The surface this nanobody covers on its target, a DUF600 family protein from Acinetobacter, is a patch of strands with exposed backbone, bordered by loops and a helix bearing acidic side chains.

Target sequence: MEDQLNLLNDLAIEIFTLLDGKEHPYRYEYKFNPDEGWAQFGLYFTKNSEMTSVSLNEISFEHLIPLCEKLHQVMNAHTGGDWRKFILDINEKKEVKTNFIYEIQSCMDEFND

Starting nanobody: QVQLVESGGGVVQPGRSLRLSCAASGSIGRIYSMGWYRQAPGKQRELVASIRVVSGEINYADSVKGRFTISRDNSKNTMYLQMNSLKPEDTAVYYCYATAIVGRNPGNPFLRHYWGQGTQVTVSS

In silico complex, binder last:
């Protein structure tokens, strides 16, 4: 439990750093499929009242991935839960909300030739 | 597509050394990490050593710390595993792996894992 909270705090702090000056809310999404051997991730902020994705070409945020991997390990070891997608939202009051999704994830279009 | 080719496996006596190589080729995107897994007969595949490309962070399995050394030659896209003081329990097929950042949309990037075909290491008297 405390390890989970520490990891979530580390994620939130890093997201605040990366998106300094951007409008809230912020969102981070991480999903993976271990059988197919991939993960997908995205970082978002608000621009003109629309959720806007951060381009990895402009801001590097792949270093958040190890935190997500550790979060999954800790939660699986603690509760036996095996989520496949995680969503972290940060509102304008800097309140953090998480949502864990257990359904198997797909990414069919991204790996086509 | 990233292609990985391992070499350097073989049969050696306990206490001896081997050096494994893994060459990465093909449509080389942004490699995120590289490393080695091994699988002994009847056992699950386990991590042996890994390198995170940008940071240089290295991790080892406890069972090989102090005996195995992972390194990378950036100019040749080649990774090495120096295996010293080999023991019979090191007998396994050793697989090179890499994780690369791929995808058409940099706003929703992917990590994808790639595996080599494996090279046999046998430690036997």
């Amino acid at each position: 439990m405390e390890d989970q909270l520490n990891l979530l705090n580390d994620l939130a702090i890093e997201i605040f750093t990366l998106l300094d000056g951007k409008e809230h809310p912020y969102r981070y999404e991480y999903k993976f499929n271990p059988d197919e051997g991939w993960a997908q991730f995205g970082l978002y902020f608000t621009k003109n009242s629309e959720m806007t994705s951060v381009s990895l070409n402009e801001i590097s945020f792949e270093h958040l991935i190890p935190l997500c991997e550790k979060l999954h390990q800790v939660m699986n070891a603690h509760t036996g839960g095996d989520w496949r997608k995680f969503i972290l939202d940060i509102n304008e009051k800097k309140e953090v909300k998480t949502n864990f999704i257990y359904e198997i994830q797909s990414c069919m279009d991204e790996f086509n030739d | 597509q990233v292609q990985l080719v391992e070499s350097g496996g073989g049969v050696v006596q306990p206490g001896r050394s081997l050096r494994l190589s893994c060459a990465a080729s093909g449509s080389i995107g942004r490699i995120y990490s590289m490393g080695w897994y091994r699988q002994a007969p009847g056992k699950q595949r386990e991590l042996v050593a890994s390198i995170r490309v940008v940071s240089g962070e290295i991790n080892y399995a406890d069972s090989v710390k102090g005996r195995f050394t992972i390194s990378r030659d950036n100019s040749k896209n080649t990774m090495y595993l120096q295996m010293n003081s080999l023991k019979p329990e090191d007998t396994a097929v050793y697989y090179c792996y890499a994780t690369a950042i791929v995808g058409r949309n940099p706003g929703n990037p992917f990590l994808r894992h790639y595996w080599g075909q494996g090279t046999q290491v046998t430690v036997s008297s």

Numbering runs sequentially along each chain, not by an antibody scheme. Every structure and every effect on binding here is a computational judgment, not a measurement. Each trial edits the reference, the best design so far.

Q: What happens when the binder's CDR3 loop takes Gly107→Leu, Asn108→Ser and Arg112→Leu?

A: The trio is predicted to weaken binding. Asn108 had hydrogen-bonded through its backbone to target Gln40, and Arg112 had rested on target Phe111. The variant cannot be placed reliably, and no single edit can be blamed.

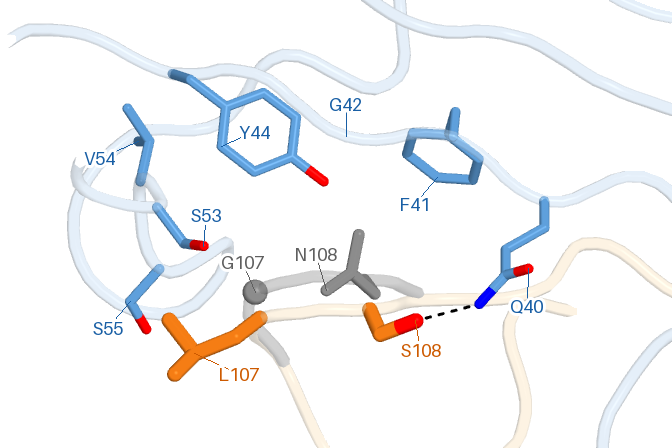
Asn108→Ser and Gly107→Leu near target Gln40 and Tyr44, with old side chains gray, new ones orange and target residues blue. These views use one predicted model apiece and draw its polar contacts as dashes; only those that persist from model to model count as bonds in the text.

Q: What does Leu111→Phe do in the same loop?

A: It is predicted to destabilize the complex. The backbone bond to target Ala39 survives, and the ring touches target Ala39 and Phe41 as well as Ile65. However, binder Phe110 loses target Phe111, so the added bulk may disturb its neighbor.

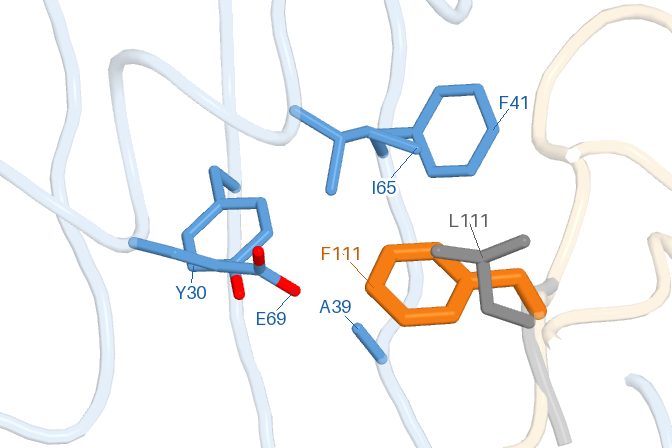
Leu111→Phe beside target Ala39, Phe41 and Ile65.

Q: And Thr99→Arg, near the start of CDR3?

A: This edit is predicted to strengthen binding and joins the reference. Threonine had no consistent partner, whereas the long, positive arginine forms a salt bridge with Glu69 on the target helix, the likely source of the gain. Binder Tyr32 also picks up target Ile65.

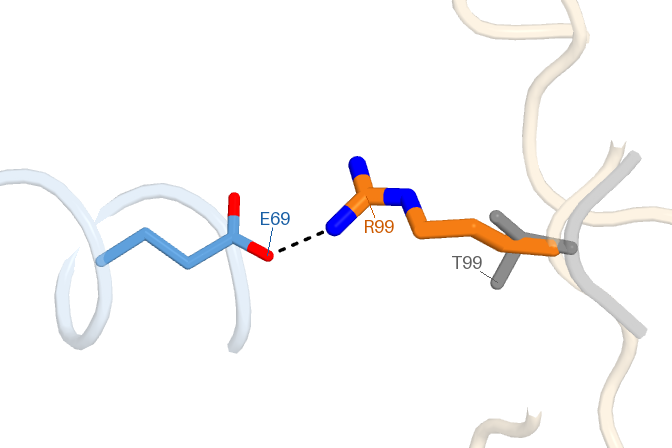
Thr99→Arg with target Glu69.

Q: How does His113→Arg fare at the loop's other end?

A: It is predicted to stabilize the complex and is carried forward. Both residues lie against target Gly37 and share a backbone hydrogen bond with it, while binder Pro109 loses target Phe61. These contacts do not explain the gain, though positive charge may suit so acidic a target.

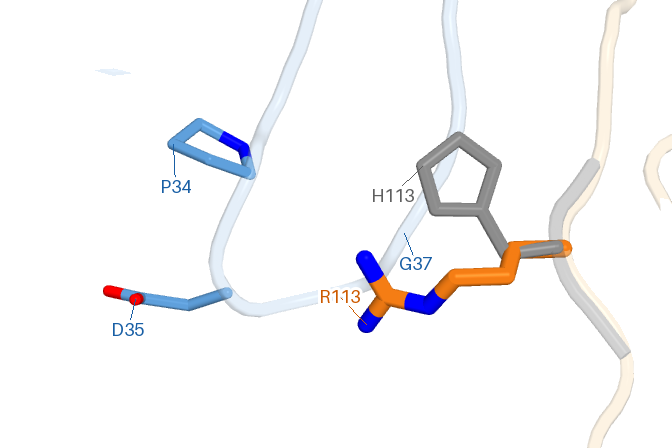
His113→Arg near target Pro34, Asp35 and Gly37.

Q: What follows from Leu111→Gly in CDR3?

A: Binding is predicted to weaken sharply. Leucine had paired backbones with target Ala39 and leaned on target Ile65; with glycine, no dependable pose emerges. Glycine could make the same backbone bond, so lost hydrophobic contact or added flexibility is the likelier cause.

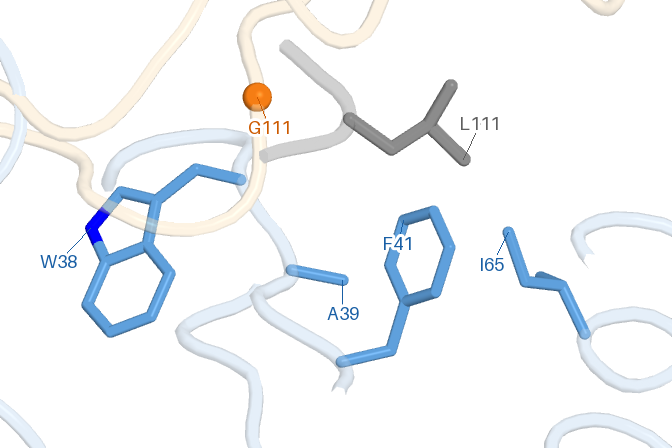
Leu111→Gly, laid onto the earlier pose, near target Ala39 and Ile65.

Q: Turning to CDR1, what about Tyr32→Arg?

A: It is predicted to destabilize the complex greatly. Tyrosine covered target Glu62, Ile65 and Pro66. Arginine keeps only Glu62, forming a salt bridge, while binder Arg30 and Ile101 lose their contacts with that residue. The new charge seems to displace an existing partner while sacrificing the ring's broad packing.

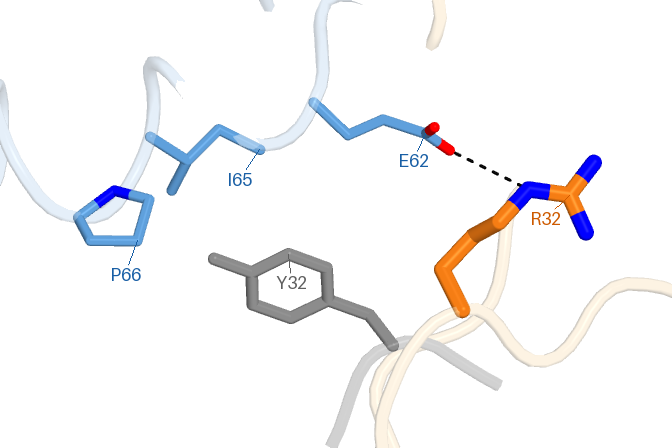
Tyr32→Arg beside target Glu62, Ile65 and Pro66.

Q: Does Arg112→Ser in CDR3 change anything?

A: Yes, it is predicted to weaken binding. Arginine lay against target Phe111, but serine only grazes that ring and target Gly37, probably because it is too short.

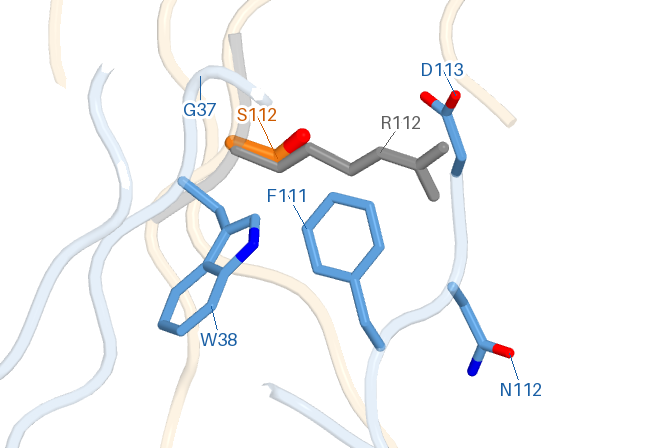
Arg112→Ser near target Gly37 and Phe111.

Q: What comes of Arg30→Tyr in CDR1?

A: This is predicted to weaken binding considerably. Tyrosine touches and hydrogen-bonds to target Glu62 but cannot keep the salt bridge. Binder Ile101 and Pro106 also lose target Leu56, so despite new contacts elsewhere, the ring may unsettle CDR3.

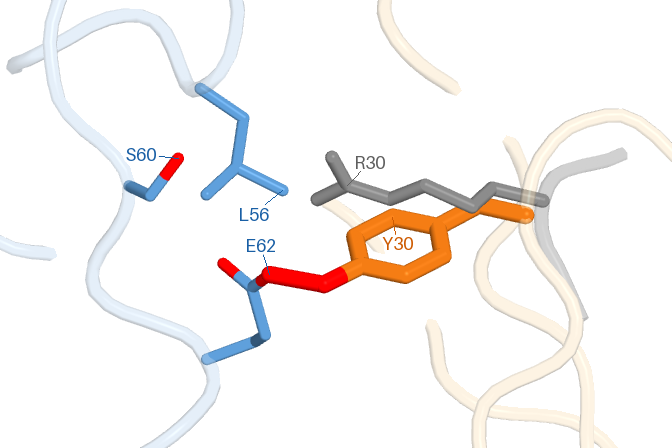
Arg30→Tyr with target Leu56, Ser60 and Glu62.

Q: Where does Asn108→Asp in CDR3 lead?

A: The edit is predicted to destabilize the complex. Hydrogen bonds to target Gln40 and Tyr44 persist and packing increases, but the new negative charge sits close to target Glu29. Repulsion plausibly outweighs the extra contact.

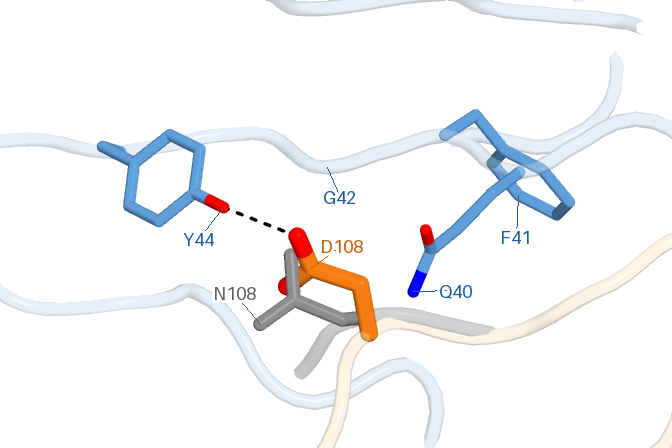
Asn108→Asp among target Gln40, Phe41 and Tyr44.

Q: What if Val54→Gly in CDR2 accompanies Ala100→Ile and Phe110→Leu in CDR3?

A: Together they are predicted to strengthen binding, and all three enter the reference. Binder positions 54 and 100 make no lasting target contact before or after. Leu110 retains target Trp38, Gln40 and Cys107 but gives up Glu110 and Phe111.

Binder Arg30 gains a hydrogen bond to target Ser60, and Asn108 trades one with target Tyr44 for one with Gln40, while binder Leu111 and Arg112 lose some packing. The loop may settle differently, but no edit can be credited alone.

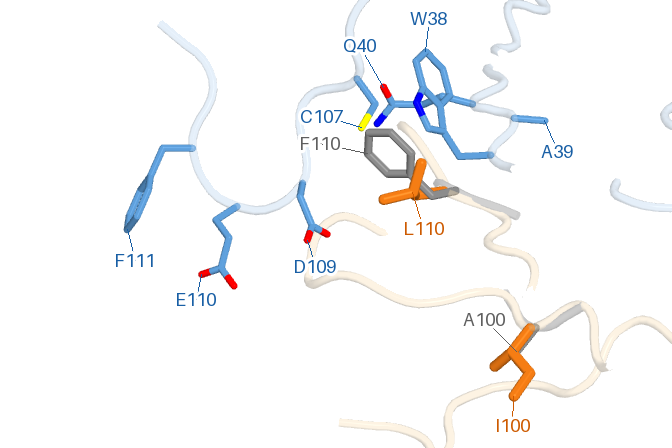
Phe110→Leu and Ala100→Ile, with target Trp38, Gln40 and Cys107.

Q: How do Arg30→Lys, Ile101→Asp and Leu110→Ala act across CDR1 and CDR3?

A: They are predicted to destabilize the complex severely, leaving no trustworthy pose. Ile101 had touched target Leu56 and Glu62, where aspartate would probably meet a hydrophobic group and a like charge. Shrinking Leu110 or altering Arg30's hydrogen bonds could also contribute.

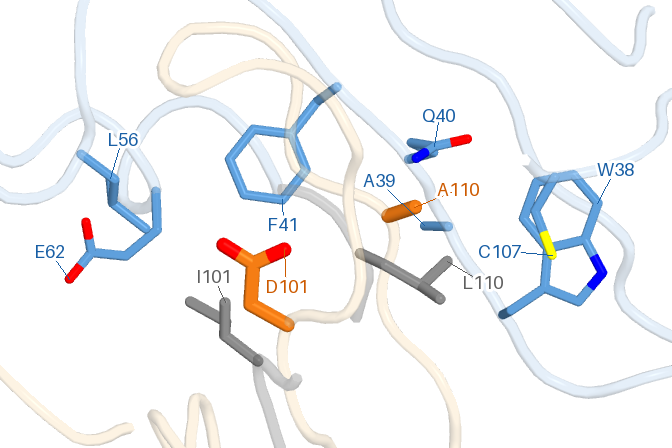
Leu110→Ala and Ile101→Asp, laid onto the earlier pose, with target Trp38, Leu56 and Glu62.

Q: And Arg30→Ser, Gly103→Ser and Leu110→Gly, in the same loops?

A: This set is predicted to weaken binding. Ser30 loses arginine's links to target Leu56, Ser60 and Glu62, Gly110 abandons the packing around target Trp38, and Ser103 merely brushes target Leu56. Binder Asn108 also loses hydrogen bonds to the target strand. The two shortened side chains are plausible causes, though neither is isolated.

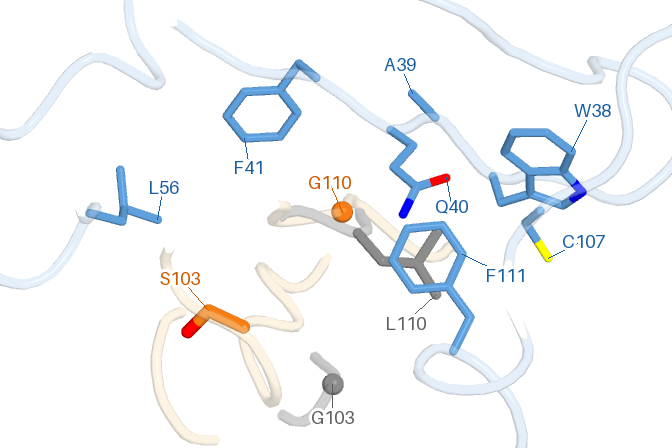
Leu110→Gly and Gly103→Ser, with target Trp38, Gln40 and Leu56.

Q: What is the effect of Arg112→Trp in CDR3?

A: Binding is predicted to weaken greatly. In this reference, arginine only skims target Gly37, Trp38 and Cys107, and the tryptophan variant has no reliable placement. Such light contacts explain little; a rigid, bulky ring may simply not fit.

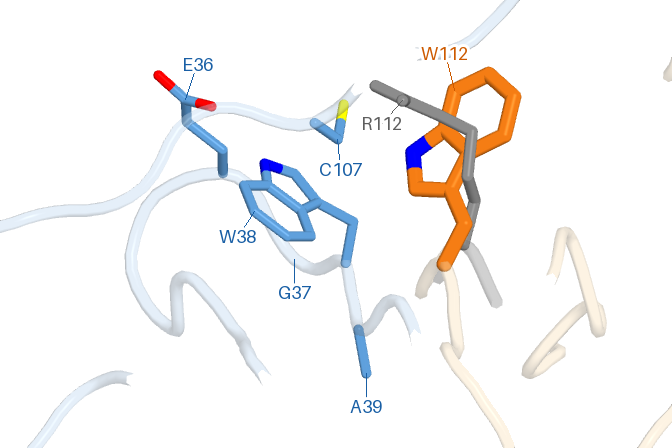
Arg112→Trp, laid onto the earlier pose, near target Gly37, Trp38 and Cys107.

Q: What about Arg104→Tyr, Pro106→His and Gly107→Ile, midway along CDR3?

A: The combination is predicted to destabilize the complex markedly. Arg104's salt bridge to target Glu110 disappears, as do Pro106's backbone bond to target Leu56 and its contact with Asn57. Ile107 reaches target Ser53, but the binder shifts. Proline and glycine may have maintained a turn that their replacements disfavor.

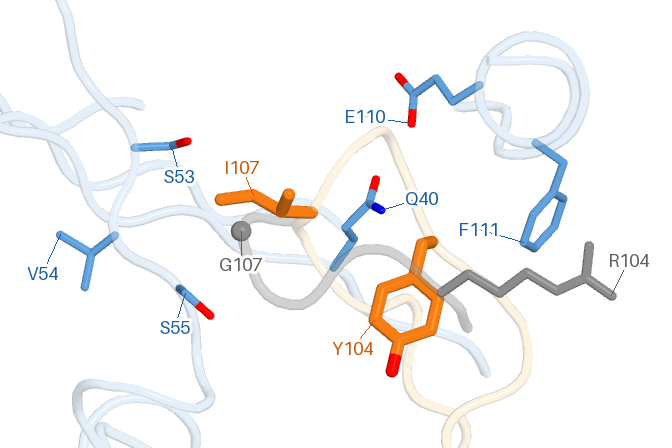
Gly107→Ile and Arg104→Tyr, with target Ser53 and Glu110.

Q: How does Pro109→Thr in CDR3 compare with the reference?

A: It is predicted to weaken binding. Threonine keeps the backbone bond and packing with target Phe41 but loses target Leu56 and Phe61. Binder Pro106's backbone bond also goes, and CDR1 contacts loosen. Proline probably both fills this hydrophobic spot and braces the loop.

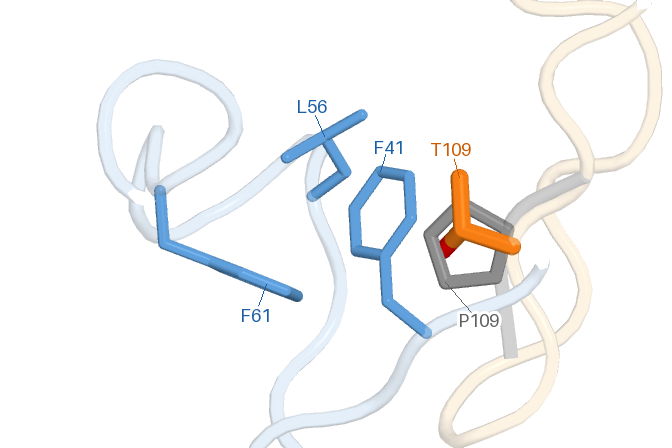
Pro109→Thr beside target Phe41, Leu56 and Phe61.

Q: What results from Arg30→Asn and Tyr32→Asp in CDR1, with Leu110→Gly in CDR3?

A: These edits are predicted to weaken binding drastically. Both CDR1 positions let go of the target helix, and Gly110 scarcely meets the strand. New contacts, including binder Arg52 on target Pro66, apparently cannot offset losses in both regions.

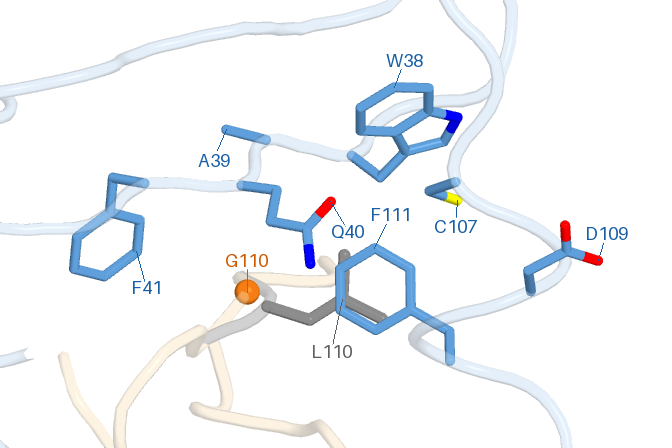
Leu110→Gly near target Trp38, Gln40 and Cys107.

Q: What do Ile101→Met, Asn108→Asp and Arg112→Gln do in CDR3?

A: They are predicted to destabilize the complex substantially. Ile101 had rested on target Leu56 and Glu62, and Asn108 had hydrogen-bonded to target Gln40 and Phe41. Aspartate was unfavorable alone in an earlier reference, but this variant's pose is too uncertain to apportion blame.

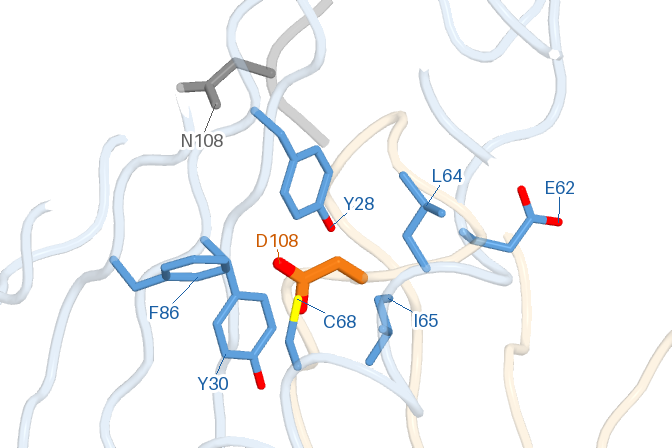
Asn108→Asp, laid onto the earlier pose, with target Tyr28, Tyr30, Glu62 and Ile65.

The best design comes from the tenth trial and carries Val54→Gly, Thr99→Arg, Ala100→Ile, Phe110→Leu and His113→Arg. It is predicted to bind far more strongly than the start, with a confidently modelled interface.

Final sequence: QVQLVESGGGVVQPGRSLRLSCAASGSIGRIYSMGWYRQAPGKQRELVASIRVGSGEINYADSVKGRFTISRDNSKNTMYLQMNSLKPEDTAVYYCYARIIVGRNPGNPLLRRYWGQGTQVTVSS

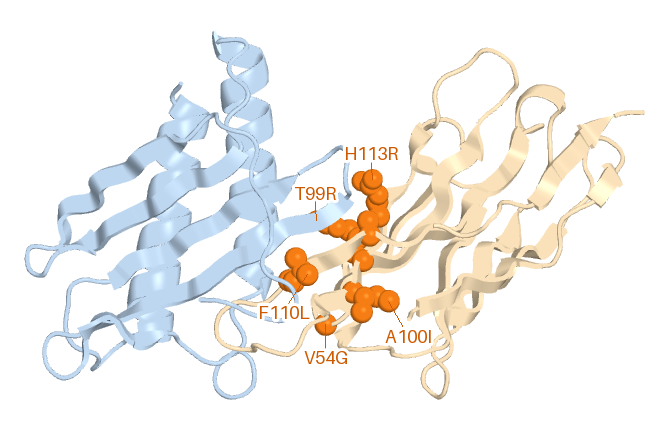
The final complex, with the target pale blue, the binder pale orange and side chains that differ from the start as orange spheres.

The predictions favor a binder whose CDR3 pairs backbones with the target: Pro106 with target Leu56, Pro109 with Phe41, Leu111 with Ala39, and Arg113 with Gly37. Around that framework they favor moderately sized hydrophobic side chains at binder positions 101, 110 and 111, proline at 109, neutral asparagine at 108, and tyrosine at 32 against the helix. Arginines at binder positions 30, 99 and 104 each meet their own target glutamate: Glu62, Glu69 and Glu110.

They disfavor negative charge near the target's acids, a second arginine competing for target Glu62, aromatic bulk at binder positions 30, 111 or 112, and cutting back the side chains at 111 or 112.